The target is a Fido domain-containing protein from the Parcubacteria group.

Target sequence: MIEPEKINYIDFEIMKEMCHPIAVALFDSDKEPMPKFSDHERALLESALNNPRQGFGGADMYSTFTKKVAVLYYGIIKNHAFKNGNKRTATATLLVFLFINNFWIDNEEETEDYLVTLAKRVADSKGSERRGEFLSEIELWLDTHMRPRKEGEE

Starting binder sequence: MDEKKRLIKLFKDLVEEIKEHGDDPNWIEKAREFLIKYAKEYGIDSEYVYRNLFQAAEYFSQFRRIFKRL

Predicted starting complex, target first:
């Protein structure tokens, strides 16, 4: 378990300099080109980026690292700050968020199918109707599939 | 350099490698060979870049197929 004060959060600079560029580098295509980073709606992006640190009465609303990852992932897809590529951006961001906090997941065939299906299910869901269910599902999946990265592998 | 700046530099370098070799099915092996050669030529000073860039390249490249499906 990572201590909350030691979490390296995805802020606006990390999104701009790491997460979005990874999504572009890996997944820009002629059929569905990734948008330029500058084409985002700032308020929608900032809202998604701030969710993991939200709190009430001095307490974190999302208290575990894996719940924080879930809420960020969900928010990037649902806030829809880019015209397209939000699923790809959210997935890249999830992987980066784990990596910079010294975690990763193995890419078995089951993992690939899950991440693709999850992104599509979240994007296709209506409004915020099943938000709590998605956050709990993603948190549980990460808790069972996330592995520590060893020191010196950073 | 602080940890955040190191991470940003690492990921900028990673993006450049992916851009240069991204559509080559063997690009990871070519990038790996280059990084090993670079680390040997520059010794310990390049070890941070080699280890972390190589790990990042392997990690994110495993998910290339996921992103094609999105």
């Amino acid at each position: 378990m990572i201590e909350p004060e030691k979490i390296n959060y995805i802020d606006f600079e990390i999104m701009k300099e790491m997460c979005h560029p990874i999504a572009v580098a890996l997944f820009d295509s002629d059929k569905e080109p990734m948008p330029k980073f500058s084409d985002h709606e700032r308020a929608l992006l900032e809202s998604a980026l701030n969710n993991p640190r939200q709190g009430f009465g001095g307490a974190d609303m999302y208290s575990t690292f894996t719940k924080k990852v879930a809420v960020l992932y969900y928010g990037i897809i649902k806030n829809h700050a880019f015209k397209n590529g939000n699923k790809r951006t959210a997935t890249a961001t999830l992987l980066v968020f784990l990596f910079i906090n010294n975690f990763w997941i193995d890419n078995e065939e089951e993992t690939e199918d899950y991440l693709v299906t999850l992104a599509k299910r979240v994007a296709d869901s209506k409004g915020s109707e099943r938000r709590g269910e998605f956050l709990s599902e993603i948190e549980l999946w990460l808790d069972t599939h996330m592995r520590p990265r060893k020191e010196g592998e950073e | 350099m602080d940890e955040k700046k190191r991470l940003i530099k690492l990921f900028k370098d990673l993006v450049e490698e992916i851009k240069e070799h991204g559509d080559d099915p063997n690009w990871i092996e070519k990038a790996r060979e280059f990084l090993i050669k670079y680390a040997k030529e520059y010794g310990i000073d390049s070890e941070y870049v080699y280890r972390n860039l190589f790990q990042a390249a392997e990690y994110f490249s495993q998910f290339r197929r996921i992103f094609k499906r999105l």

All structures and binding changes described here are computed predictions, not experimental observations.

What happens when the first trial changes the binder's phenylalanine 11 to tryptophan? The phenylalanine, in the first helix, rests against target Met18, Ile22, Val96 and Phe99. The substitution is predicted to strengthen binding, and this design becomes the parent sequence. Tryptophan keeps those contacts and adds a hydrogen bond to the Met18 backbone, probably helping to anchor the helix.

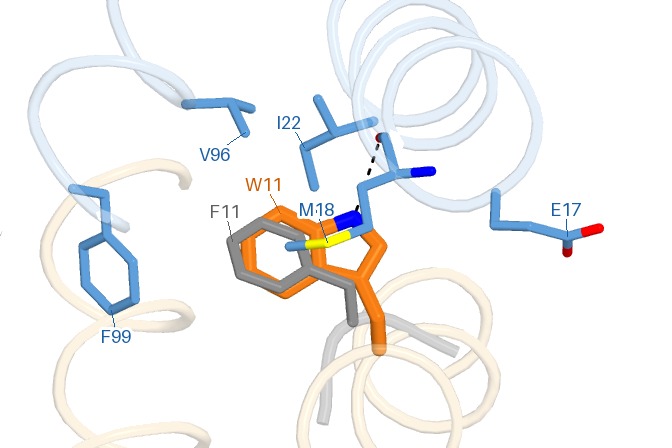
Phenylalanine 11 to tryptophan near Met18, Ile22, Val96 and Phe99, with the old side chain gray, the new one orange and target residues blue. Throughout, dashed lines are the polar contacts of just the one model drawn; some don't hold up in repeat predictions, and the text doesn't count them.

How does phenylalanine 67 to tyrosine fare? This third-helix residue touches target Phe27, Thr91, Leu115 and Val116. The result is a predicted loss, so phenylalanine stays. Tyrosine retains only Phe27, suggesting that its hydroxyl fits poorly in this largely nonpolar site.

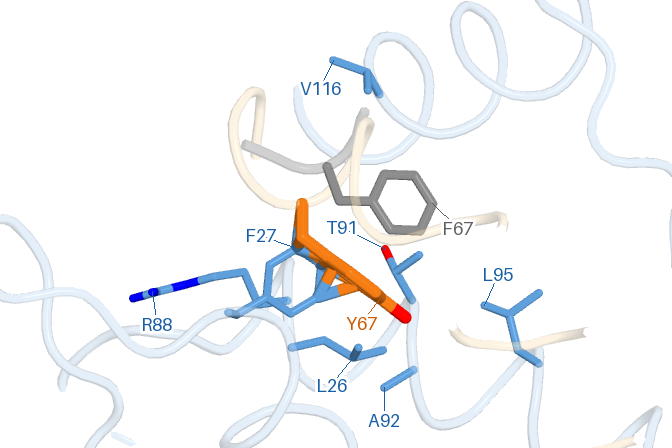
Phenylalanine 67 to tyrosine, beside target Phe27, Thr91 and Val116.

What about isoleucine 8 to phenylalanine, isoleucine 18 to valine and phenylalanine 67 to leucine together? Ile8 meets target Glu13, Ile14, Glu17 and Met18, Ile18 meets target Ala25, and Phe67 sits as before. The set is computed to be unfavorable and is dropped. Phe8 keeps the same neighbors, Val18 only grazes target Leu26, and Leu67 touches target Leu26 and Phe27. Lost packing at 18 or 67 could be responsible.

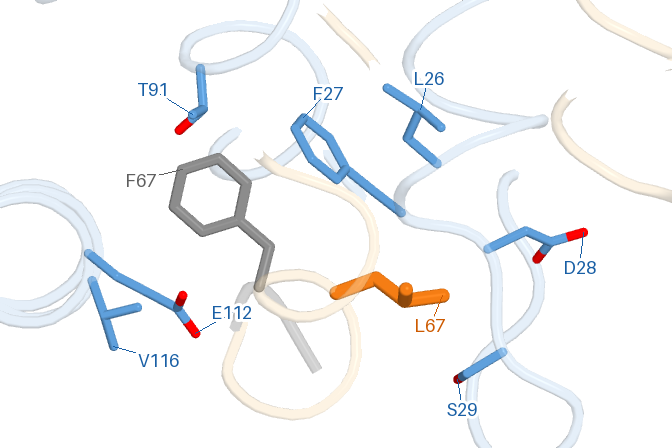
Phenylalanine 67 to leucine, beside target Leu26, Phe27 and Thr91.

What does phenylalanine 67 to methionine do? The parent's ring reaches from target Phe27 to Thr91, Leu115 and Val116. This substitution is predicted to weaken binding and is not kept. Methionine touches only target Phe27 and Arg88, so a flexible chain seems to fill the site less well than a flat, nonpolar ring.

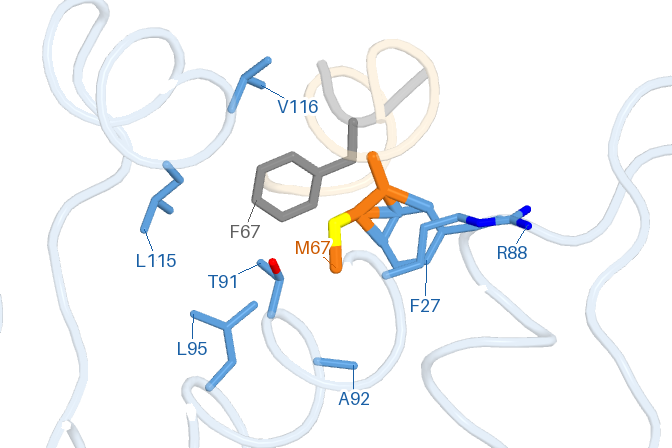
Phenylalanine 67 to methionine, beside target Phe27, Arg88 and Leu115.

What comes of valine 15 to leucine? The valine faces target Pro21 and Ile22 from the first helix. A large predicted loss rules the change out. Leucine has the same partners, but binder Ile18 and Lys19 lose touch with target Ala25, as though the extra bulk pushes the helix away.

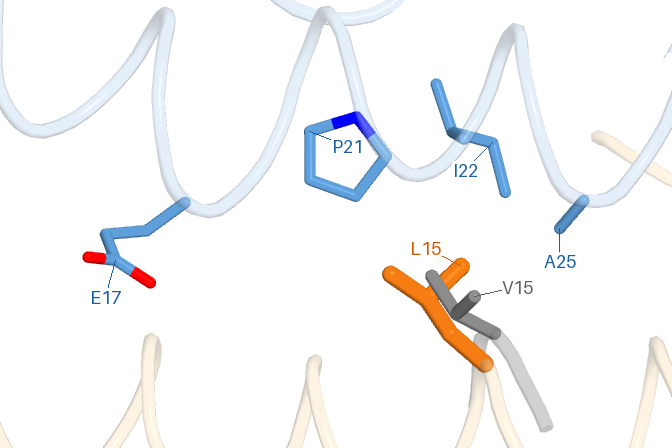
Valine 15 to leucine, beside target Pro21, Ile22 and Ala25.

How does the binder respond to arginine 51 to leucine? This third-helix residue hydrogen-bonds with target Asn102, Arg149 and the Lys150 backbone, while lying near Arg149's like charge. The substitution is predicted to be harmful, and arginine remains. Leucine makes no lasting target contact, so the lost polar bonds probably outweigh any relief from repulsion.

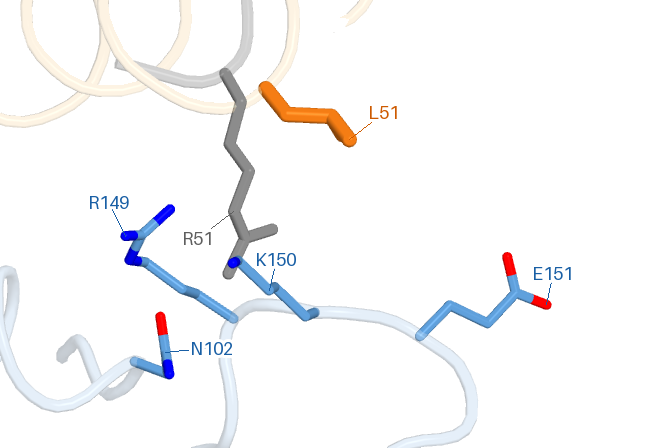
Arginine 51 to leucine, beside target Asn102, Arg149 and Lys150.

What if a trial combines lysine 4 to arginine, isoleucine 8 to phenylalanine and lysine 19 to alanine? Lys4 forms salt bridges with target Asp11 and Glu13 and touches Ile14. Ile8 lies against target Glu13, Ile14, Glu17 and Met18, and Lys19 against target Ala25. The predicted gain is large, making this the new parent sequence. Arg4 keeps the salt bridges, Phe8 covers Glu13, Glu17 and Met18, and Ala19 still meets Ala25. Binder Asn52 gains a hydrogen bond to target Arg149. The helix may sit better, but no single substitution can be credited.

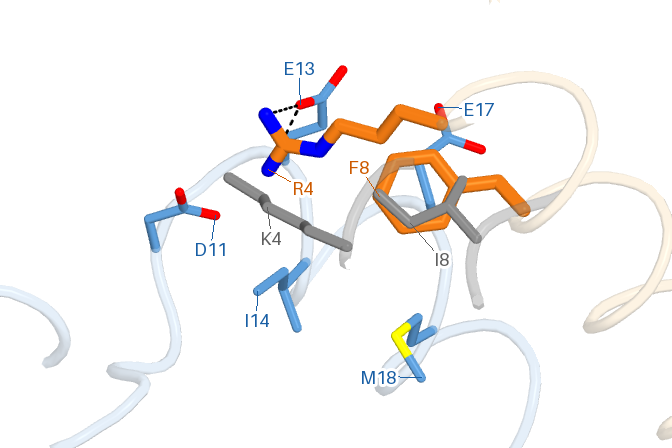
Isoleucine 8 to phenylalanine and lysine 4 to arginine, beside target Asp11, Glu13, Glu17 and Met18.

Where do lysine 9 to leucine, valine 15 to serine and isoleucine 66 to threonine lead? Lys9 has no stable target partner, Val15 touches target Ile22, and Ile66 touches target Glu112 and Leu115. Together they are predicted to weaken binding greatly and are discarded. Leu9 remains unengaged, Ser15 shifts to target Pro21, and Thr66 trades Leu115 for a hydrogen bond to target Asn107. That bond may be poor compensation for lost hydrophobic packing.

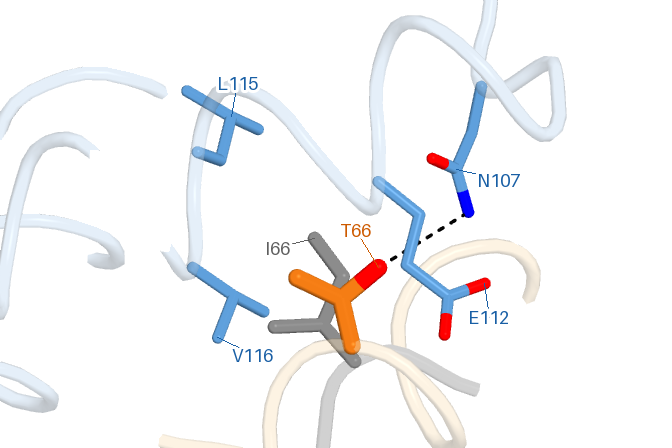
Isoleucine 66 to threonine, beside target Asn107, Glu112 and Leu115.

What is the effect of phenylalanine 54 to arginine? This third-helix residue makes no steady contact with the target. The change is computed to be strongly unfavorable and is rejected. Arginine makes none either, so the contacts do not explain the result; the ring may support the binder's own fold.

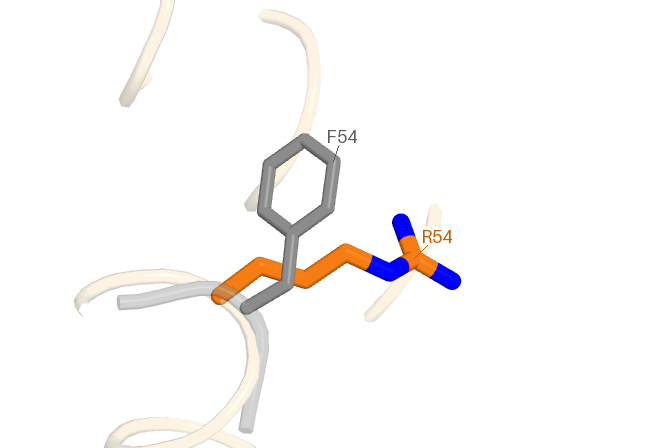
Phenylalanine 54 to arginine, with no target residue near enough to draw.

How do tryptophan 11 to phenylalanine, glutamine 62 to leucine and phenylalanine 63 to isoleucine combine? Trp11 meets target Met18 and Ile22, Gln62 meets target Asn107, and Phe63 spans target Leu95, Ile105, Asn107 and Leu115. They bring a large predicted loss, leaving the parent sequence unchanged. Phe11 lacks the bond to Met18's backbone, Leu62 moves to target Glu112, and Ile63 reaches only target Leu26 and Leu95. Both smaller replacements for aromatic residues may contribute.

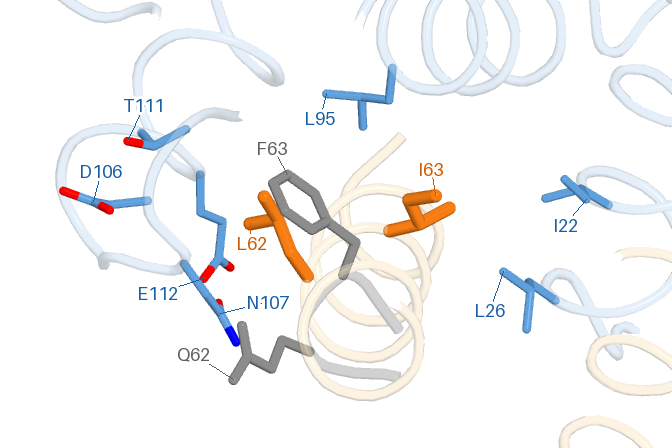
Phenylalanine 63 to isoleucine and glutamine 62 to leucine, beside target Leu26, Leu95, Asn107 and Glu112.

What follows from arginine 51 to asparagine, alanine 56 to phenylalanine and tyrosine 59 to aspartate? Arg51 bonds with target Arg149 and Glu151, Ala56 touches target Phe99, and Tyr59 lies against target Phe99, Trp104 and Arg149. The combination is predicted to be very harmful and is set aside. Asn51 disengages and Asp59 keeps only Trp104, although Phe56 adds target Ile22. Losing a salt bridge and placing charge beside aromatic rings are both plausible costs.

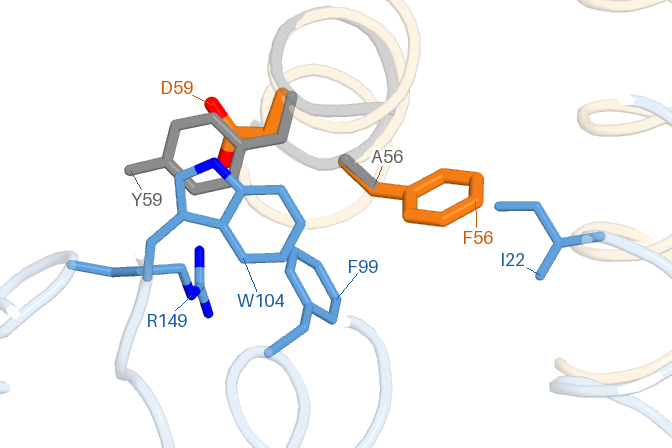
Tyrosine 59 to aspartate and alanine 56 to phenylalanine, beside target Ile22, Phe99, Trp104 and Arg149.

What does valine 15 to serine do alone? In the parent sequence, the valine leans on target Ile22. Binding is predicted to weaken, so valine stays. Serine touches target Pro21 instead. Taken with the leucine result, this suggests that the site prefers a compact, nonpolar side chain.

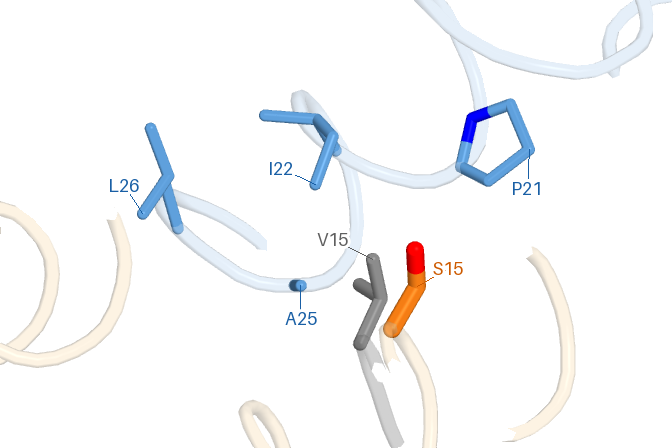
Valine 15 to serine, beside target Pro21 and Ile22.

And tryptophan 11 to phenylalanine by itself? The tryptophan contacts target Met18 and Ile22 and hydrogen-bonds to the Met18 backbone. The reversal is computed to be highly unfavorable and is not adopted. Phenylalanine touches both residues but has no ring NH to donate, supporting the idea that this bond matters.

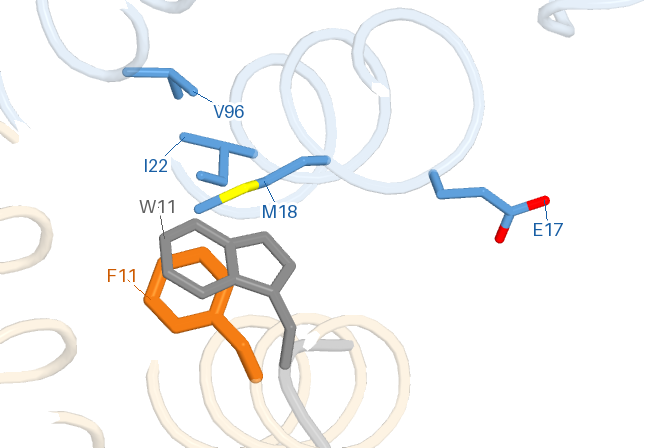
Tryptophan 11 to phenylalanine, beside target Met18 and Ile22.

What about phenylalanine 8 to arginine, glutamine 55 to alanine and tyrosine 59 to glutamate? Phe8 covers target Glu13, Glu17 and Met18. Gln55 touches target Phe99 and hydrogen-bonds to Arg149 and the Lys150 backbone, while Tyr59 meets target Phe99, Trp104 and Arg149. The predicted loss is large, and none is retained. Arg8 pairs with Glu13 and Glu59 with Arg149, but Ala55 merely brushes Arg149. The new salt bridges apparently cannot replace the lost packing and hydrogen bonds.

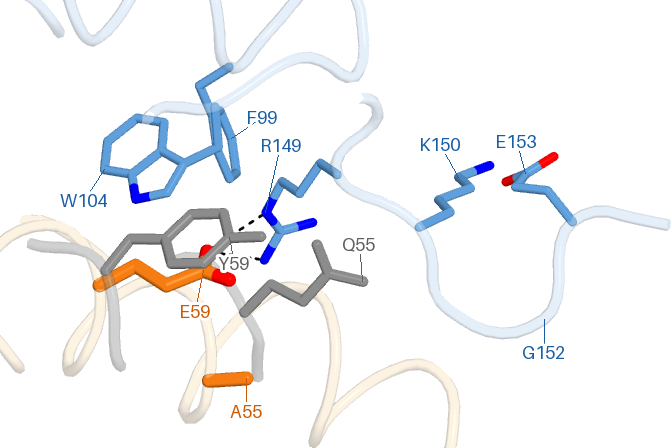
Tyrosine 59 to glutamate and glutamine 55 to alanine, beside target Phe99, Trp104, Arg149 and Lys150.

How do phenylalanine 60 to methionine, arginine 65 to isoleucine and isoleucine 66 to valine perform? Phe60 nestles among target Ile22, Leu95, Val96 and Phe99, Arg65 skims target Glu112, and Ile66 meets target Glu112 and Leu115. The set is predicted to weaken binding sharply and is dropped. Met60 loses Phe99, Ile65 still only skims Glu112, and Val66 exchanges Leu115 for target Val116. Looser hydrophobic packing is a possible cause.

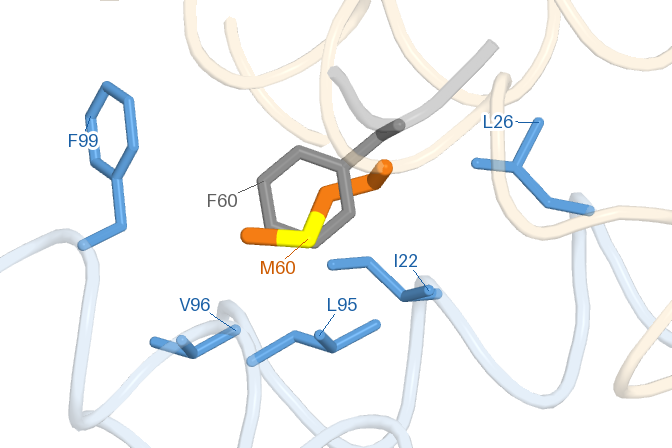
Phenylalanine 60 to methionine, beside target Ile22, Leu95, Val96 and Phe99.

What happens with phenylalanine 60 to arginine? The ring occupies the patch formed by target Ile22, Leu95, Val96 and Phe99. This substitution is predicted to be severely harmful, and phenylalanine remains. The complex cannot be modelled reliably, so the new contacts are unknown, but burying a charge among nonpolar residues is probably costly.

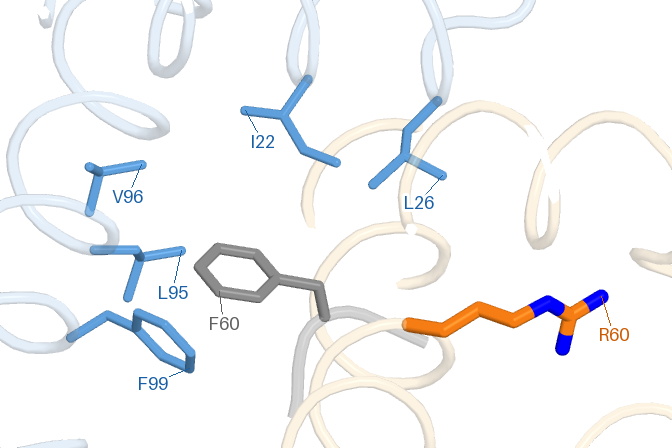
Phenylalanine 60 to arginine, beside target Ile22, Leu95, Val96 and Phe99.

What results from tryptophan 11 to phenylalanine, valine 15 to isoleucine and phenylalanine 67 to leucine? Trp11 holds target Met18 and Ile22, Val15 touches target Ile22, and Phe67 meets target Leu26 and Phe27. A large predicted loss keeps the parent sequence in place. Phe11 again lacks the backbone bond, Ile15 adds target Ala25, and Leu67 slides to target Phe27 and Asp28. The change at 11, very costly alone, could account for much of this.

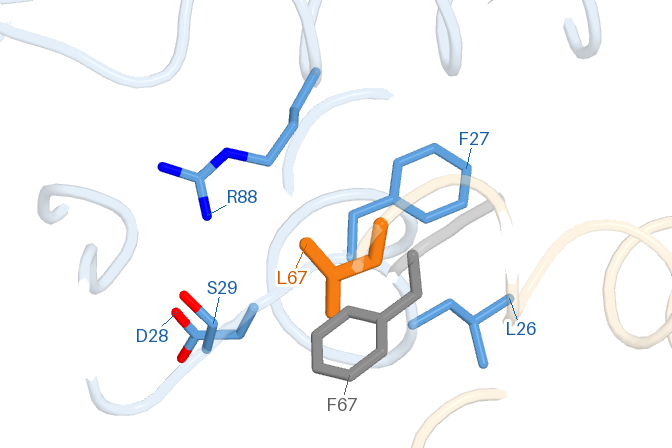
Phenylalanine 67 to leucine, beside target Leu26, Phe27 and Asp28.

The best design overall carries lysine 4 to arginine, isoleucine 8 to phenylalanine, phenylalanine 11 to tryptophan and lysine 19 to alanine. It is predicted to bind far more strongly than the start, with a confidently modelled interface.

Its sequence: MDERKRLFKLWKDLVEEIAEHGDDPNWIEKAREFLIKYAKEYGIDSEYVYRNLFQAAEYFSQFRRIFKRL

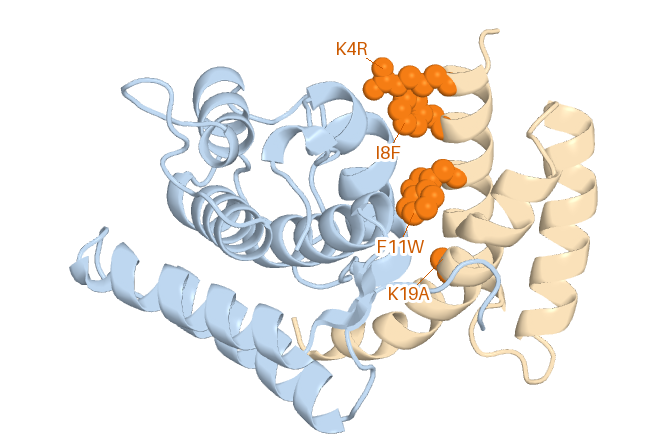
The whole final complex, with the target pale blue, the binder pale orange and side chains that differ from the start as orange spheres.

For this target, the predictions favor a hydrophobic center with polar edges. The binder's first helix does best with tryptophan at 11, bonded to target Met18's backbone, and compact valine at 15 against target Ile22. Arg4, Phe8 and Ala19 are favored as a group. The third helix benefits from phenylalanine at 60, against target Ile22, Leu95, Val96 and Phe99, and at 67, beside target Phe27. Arginine at 51 supplies polar contacts to the target loop around Arg149. Combined trials also point, less firmly, to keeping binder Gln55, Tyr59, Phe63 and Ile66.

The predictions argue against charge at 60, leucine or serine at 15, tyrosine or methionine at 67, and trading aromatic packing for salt bridges. They also favor keeping binder Phe54, even though it has no steady contact with the target.